The target was a carrier domain-containing protein from Roseobacteraceae.

Target sequence (possibly a single domain of the protein): MADDVRDKVILIVQDTLRAESGRDDLLVAPEDSMDTVPEWDSLNFMRVFLSINEAFEITPDFDDAIHYTSVAKLTDFLREQVT

Starting antibody Fv, numbered sequentially along each chain: VH: EVKLEESGGGLVQPGGSMKLSCATSGFDFSNSVMDWVRQSPEKGLEWVAEIAAPSFFSATYYAESVKGRFTISRDDSKRRVYLQMNTLRAEDTGIYYCTGPELTQFGLTYWGQGTLVTVSA VL: DVVMTQTPLSLPVSLGNQASISCRSSQSLQRPYFPSRLHWYLQKPGQSPKLLIYKVSNRYSGVPDRFSGSGSGTDFTLKISRVEAEDLGVYFCSQDSRSPLTFGSGTKLEIK

The predicted pose of the binder on its target:
């Protein structure tokens, strides 16, 4: 396991999308995004944003929402915000 | 001081329409998620609809029992939330509360006094 | 939907005594990296519900310390250590760990 931030991001996104969709078998991979995961849509975007902020103990800043559209973007953003 | 004041309730026949309004003040409405919750003796408290802040494209969510019949909307310049209710049924009878914000993970923090909707022939 | 089952539905109590209210969910409310989003509300006669406890055990602002919440998974409890007259009303649990948000049926706390 090479990437603690990425693995945490994947688990939180996956858990959030499962909780919102009822799809308990939904999987999220490191390459996934809003473009590749149907359940990761504009309706669930807010839920993912807020779930990540809570889990990483970040005060929500809506100017940062642009970084929350893929596992890769979110991982890069969070590595800069937390250590 | 936070205030949520619902209005627009009343008596309506089955199949009719009604629009509820919620006037808000005392909090950052434009960054808040807003909900409608209803209460009846038969079903107790029942979540109805939610609308996200404009930064989340004002995304809307509905209980299955009201999908296709109810529309939640918001007017950020007036700090108001609305619930347009169409094709009303007897089981929609209840007190409708405007609630929020949910952004802080505190559950439903603020509740208005409610407005009564009675759907009866 | 997650069904929230409260017991008892009616709870007669003498003032000054302890009250205990149970809330059980049809699915686990536990999620990775989050406390369960299980909340408690009090609705006094003629009023709208008011938040008491959020995320299982956290008292909302202004809520007396005689109120406490506990539990995990599917089983949750609200305790009132010394019931006062202002505590009478209907208590609701709710969850928003899973969509949609759902409420328990309520527990009426009333004088014995």
């Amino acid at each position: 396991m090479a990437d603690d931030v990425r693995d945490k991001v994947i688990l939180i996104v996956q858990d959030t999308l499962r909780a919102e969709s009822g799809r308990d078998d939904l999987l999220v991979a490191p390459e996934d995004s809003m473009d590749t995961v149907p359940e990761w849509d504009s309706l669930n975007f807010m839920r993912v944003f807020l779930s990540i902020n809570e889990a990483f103990e970040i005060t929500p800043d809506f100017d940062d929402a642009i970084h929350y559209t893929s596992v890769a973007k979110l991982t890069d953003f969070l590595r800069e915000q937390v250590t | 001081e936070v205030k949520l004041e619902e209005s627009g309730g009343g008596l309506v026949q089955p199949g009719g329409s009604m629009k509820l309004s919620c006037a808000t003040s005392g909090f950052d409405f434009s960054n808040s998620v807003m909900d409608w919750v209803r209460q009846s003796p038969e079903k107790g408290l029942e979540w109805v609809a939610e609308i996200a802040a404009p930064s989340f494209f004002s995304a809307t969510y509905y209980a299955e029992s009201v999908k296709g019949r109810f529309t939640i909307s918001r007017d950020d310049s007036k700090r108001r939330v609305y619930l347009q209710m169409n094709t009303l049924r007897a089981e929609d009878t209840g007190i409708y509360y405007c609630t929020g914000p949910e952004l802080t993970q505190f559950g439903l923090t603020y509740w208005g006094q409610g407005t009564l909707v009675t759907v009866s022939a | 939907d997650v069904v929230m089952t409260q017991t008892p539905l009616s709870l007669p109590v003498s003032l000054g005594n302890q009250a205990s209210i149970s809330c059980r969910s049809s699915q686990s409310l536990q999620r990775p990296y989050f406390p369960s989003r299980l909340h408690w509300y009090l609705q006094k006669p003629g009023q709208s519900p008011k938040l008491l406890i959020y995320k299982v055990s956290n008292r909302y602002s202004g809520v007396p310390d005689r109120f406490s919440g506990s539990g995990s998974g599917t089983d949750f409890t609200l305790k009132i250590s010394r019931v006062e007259a202002e505590d009478l009303g209907v208590y609701f649990c709710s969850q928003d760990s899973r969509s949609p948000l759902t409420f328990g049926s309520g527990t009426k706390l009333e004088i014995k």

All structures, and all verdicts on whether a change strengthened, weakened or preserved binding, came from computation rather than measurement.

The first trial was heavy A52R, with which the binder was expected to bind less tightly than the starting design. Heavy A52, in CDR-H2, had rested against target M46, whereas the variant could not be placed on the target with confidence. A long, charged arginine was probably a poor fit for a spot where a methyl group had met a nonpolar side chain. The starting design remained the incumbent.

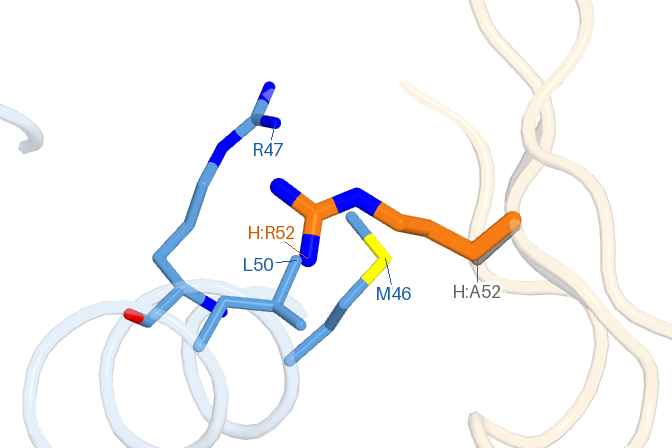
Heavy A52R overlaid on the earlier pose near target M46, R47 and L50, with the old side chain in gray, the new one in orange and target residues in blue. Dashes in these pictures mark polar contacts in a single prediction; the description keeps to bonds found in a majority of the models.

Carrying light R31H in trial 2, the binder was predicted to be impaired in binding relative to the incumbent. In CDR-L1, light R31 had lain against target D15, forming a salt bridge with it and a hydrogen bond with target T16. The variant gave no reliable pose. Histidine is shorter and mostly uncharged, so it presumably could not replace arginine as a partner for an acid. The change was dropped.

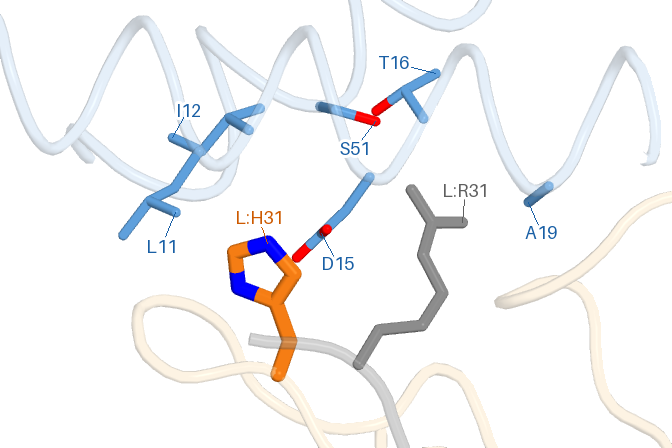
Light R31H, with target residues including D15, T16 and A19.

For trial 3, modeling suggested that, upon heavy S58G and light F34L, the binder gained a great deal of affinity. Heavy position 58, in CDR-H2, had no lasting target contact as either serine or glycine. Light F34, in CDR-L1, had touched target S51, E54 and A55, and leucine kept E54 and A55. Meanwhile, light R31 left target D15 and T16 for a salt bridge with target E54. The smaller leucine may have fitted the helix better, or glycine may have eased the heavy-chain loop, but their contributions could not be separated. Both entered the new incumbent.

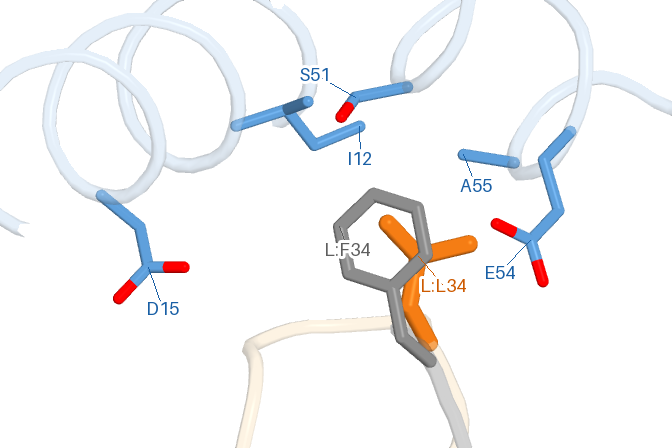
Light F34L, with target residues including S51, E54 and A55.

With heavy F57L and light L34F in trial 4, the binder was expected to bind far less tightly. Heavy F57, in CDR-H2, had only grazed target S42 and F45, while light L34 had sat against target E54 and A55. No dependable pose emerged for the pair. Restoring the bulkier ring at light 34 was a plausible cause, though this trial alone could not clear the heavy-chain change. Neither was kept.

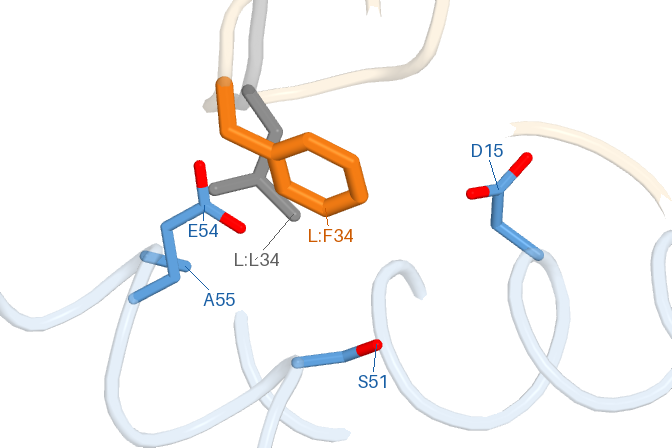
Light L34F, with target D15, S51, E54 and A55.

Carrying light P32E in trial 5, the binder showed improved predicted binding over the incumbent. Light P32, in CDR-L1, had contacted target L11 and D15. Glutamate stayed against D15 and added a hydrogen bond to it through its own backbone. Light R31 switched back from target E54 to D15 and T16, and heavy A59 lost contact with target L43. Proline has no backbone NH to donate, so the benefit may have come from freeing that group rather than from placing one acid beside another. This variant became the incumbent.

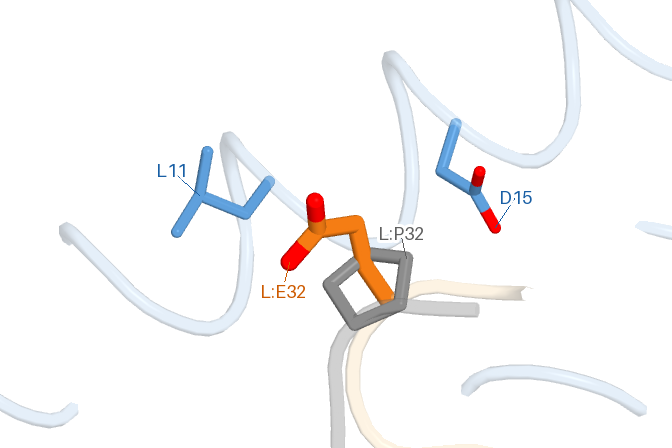
Light P32E, with target L11 and D15.

Modeling of trial 6 suggested that, upon heavy F57L alone, the binder retained about the same affinity. In this incumbent heavy F57 had leaned on target F62. Leucine made no steady contact, while heavy T104 picked up target L50. The ring thus appeared dispensable, which pointed to light L34F as the likelier source of the loss in trial 4, albeit in a different background. The incumbent kept its phenylalanine.

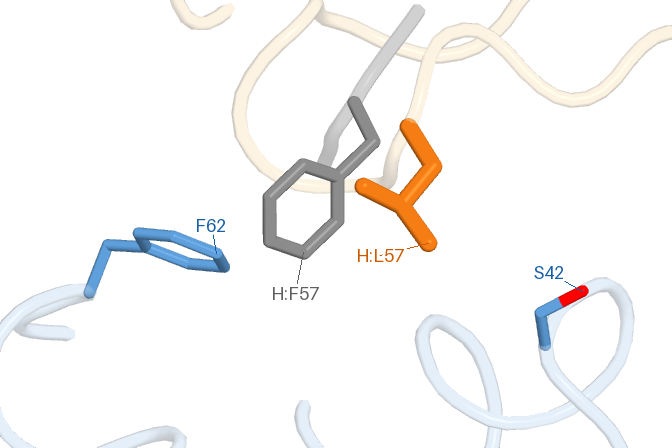
Heavy F57L, with target S42 and F62.

With light Y33K in trial 7, the binder was expected to bind much more weakly. Light Y33, in CDR-L1, had covered target K8, L11 and I12 along a helix, and the lysine variant had no trustworthy pose. Lysine lacks a broad face for those nonpolar surfaces, and its positive charge may also have been repelled by target K8. The change was discarded.

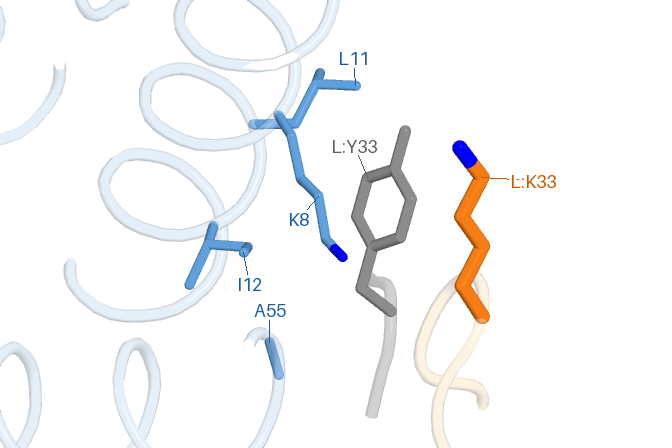
Light Y33K overlaid on the earlier pose, with target K8, L11, I12 and A55.

Carrying heavy E50A and light Y33D in trial 8, the binder was computed to be severely impaired against the incumbent. Heavy E50, in CDR-H2, had formed a salt bridge with target R47, which alanine cannot make. Aspartate was a short, charged substitute for the light-chain ring that had lain on target K8, L11 and I12. The variant's placement was uncertain, and either change could have been responsible. Neither was carried forward.

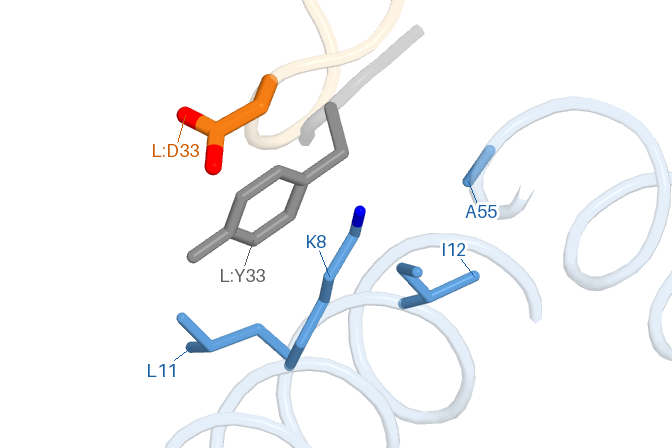
Light Y33D overlaid on the earlier pose, with target K8, L11, I12 and A55.

In trial 9, modeling suggested that, upon light Y33Q, the binder lost affinity. Glutamine still reached target K8 but gave up L11 and I12. New contacts elsewhere, from heavy N31 to target F62, light R37 to target S51 and light R98 to target A19, did not make up the difference. Since a neutral replacement also fell short, the common problem at light 33 seemed to be loss of the ring's nonpolar packing. Tyrosine stayed.

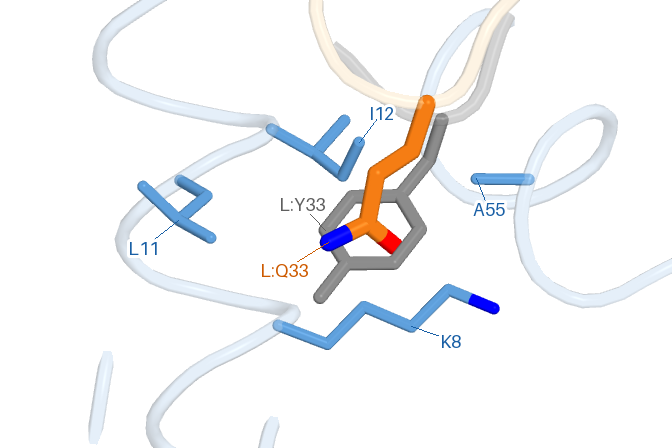
Light Y33Q, with target K8, L11, I12 and A55.

With heavy E50Q and light S99K in trial 10, the binder was expected to bind far less tightly. The neutral heavy Q50 lost the salt bridge with target R47 and merely brushed target M46. Light S99, in CDR-L3, had made a backbone-to-backbone hydrogen bond with target A19 and touched target E20; lysine kept only the E20 contact. Light R37 also came close to the like charge of target R47, and light R31 lost target T16 and A19. Heavy N31 and A59 gained contacts, but the broken polar pairings probably mattered more. Blame could not be assigned to one change, and both were dropped.

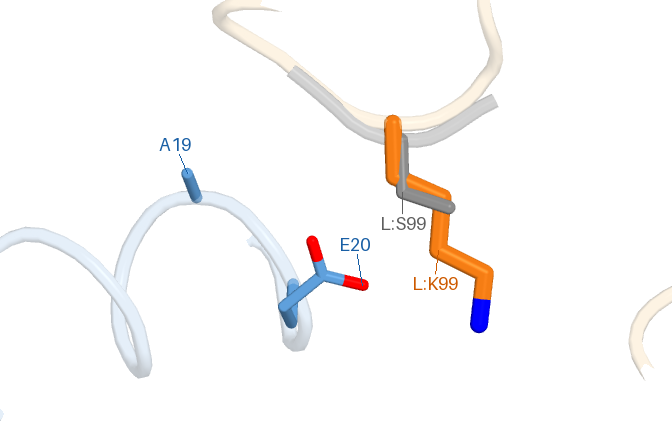
Light S99K, with target A19 and E20.

Carrying light R31L in trial 11, the binder was heavily impaired in predicted binding compared with the incumbent. Leucine still touched target D15, but without arginine's salt bridge or its contacts with target T16 and A19. Packing shifted more widely too: light E32 lost target D15, heavy Y61 lost target M46 and heavy L103 lost target L50, while heavy N31, F57 and A59 found new contacts. Together with the histidine result, this suggested that the site needed a long, positively charged side chain. Arginine was retained.

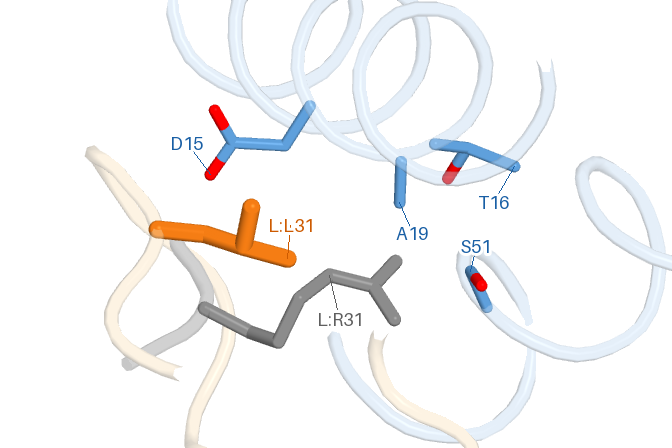
Light R31L, with target D15, T16, A19 and S51.

For trial 12, modeling suggested that, upon heavy P101Q, the binder gained affinity. Neither proline nor glutamine at this CDR-H3 position steadily contacted the target. The new contact was elsewhere, a salt bridge between light R98 and target D24. Removing proline may have let the loops settle differently, but the local contacts did not explain the gain. The variant became the incumbent.

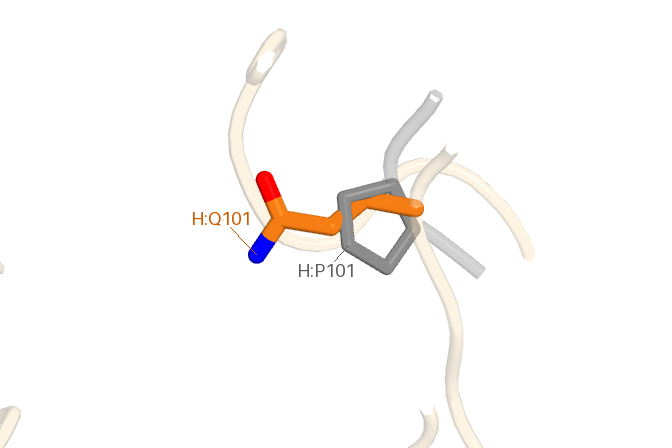
Heavy P101Q, with no target residue near enough to be drawn.

With light R31V and light L34F in trial 13, the binder was expected to bind far more weakly. Light R31 had engaged target D15, T16 and A19, and light L34 had lain against target S51, E54 and A55. The variant could not be positioned reliably. Losing the charge and restoring the ring each echoed earlier setbacks, though their shares here were unknown. The incumbent stood.

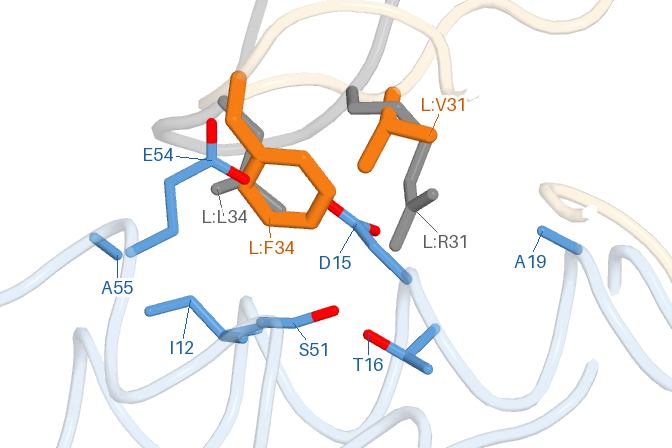
Light L34F and light R31V, with target residues including D15, T16, E54 and A55.

Carrying heavy E50D and heavy L103Q in trial 14, the binder was predicted to be impaired relative to the incumbent. Aspartate preserved the salt bridge with target R47. In CDR-H3, heavy L103 had packed against target L50, but glutamine made no lasting contact, and the bridge from light R98 to target D24 also disappeared. The lost leucine pairing was the more obvious explanation, although a cost from the shorter acid could not be excluded. Neither change was kept.

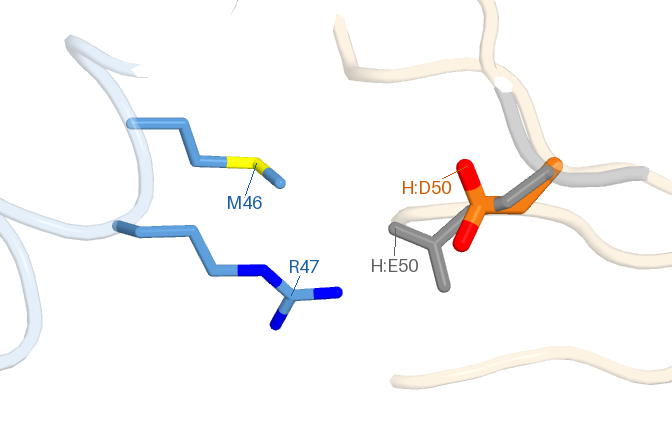
Heavy E50D, with target M46 and R47.

In trial 15, modeling suggested that, upon light S99H, the binder's affinity stayed about level. Like serine, histidine made the backbone hydrogen bond with target A19 and touched target E20, consistent with a contact that relied mainly on the main chain. Light R98 lost its bridge with target D24 at no evident cost, so that pairing did not seem essential. The incumbent was unchanged.

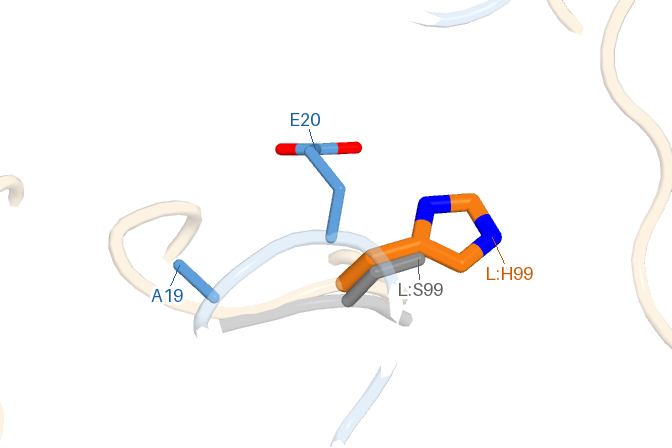
Light S99H, with target A19 and E20.

The best design overall was that of trial 12, carrying heavy S58G and P101Q with light P32E and F34L. Its interface was modeled with confidence, and it was predicted to bind far better than the starting design.

Final sequences: VH: EVKLEESGGGLVQPGGSMKLSCATSGFDFSNSVMDWVRQSPEKGLEWVAEIAAPSFFGATYYAESVKGRFTISRDDSKRRVYLQMNTLRAEDTGIYYCTGQELTQFGLTYWGQGTLVTVSA VL: DVVMTQTPLSLPVSLGNQASISCRSSQSLQREYLPSRLHWYLQKPGQSPKLLIYKVSNRYSGVPDRFSGSGSGTDFTLKISRVEAEDLGVYFCSQDSRSPLTFGSGTKLEIK

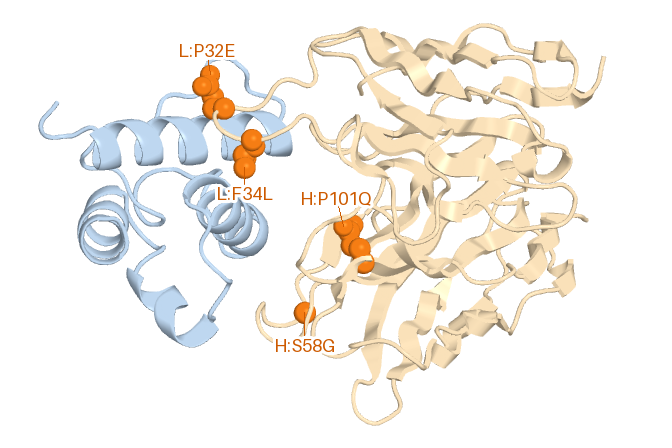
The final complex, with the target in pale blue, the binder in pale orange and side chains that differ from the start as orange spheres.

On the light chain, the predictions favored arginine at 31 for target D15 and T16, a non-proline backbone at 32 (here glutamate) for target D15, and tyrosine at 33 over target K8, L11 and I12. Leucine appeared preferable to phenylalanine at light 34, although that change was never tested alone. Light 99 accepted serine or histidine, with its backbone bonded to target A19. Light K55 paired with target E54 but was never varied.

On the heavy chain, the predictions favored a small residue at 52 against target M46 and, on evidence from paired changes, an acid at 50 for target R47 and leucine at 103 for target L50. Heavy F56 and Y61, also never varied, covered the nonpolar patch of target L43, F45, M46, F49 and F62. Away from direct contact, glutamine was preferred to proline at heavy 101.

The predictions argued against a bulky charged residue at heavy 52, polar or charged substitutes for light Y33, and removing the charge from light 31 or, less certainly, heavy 50.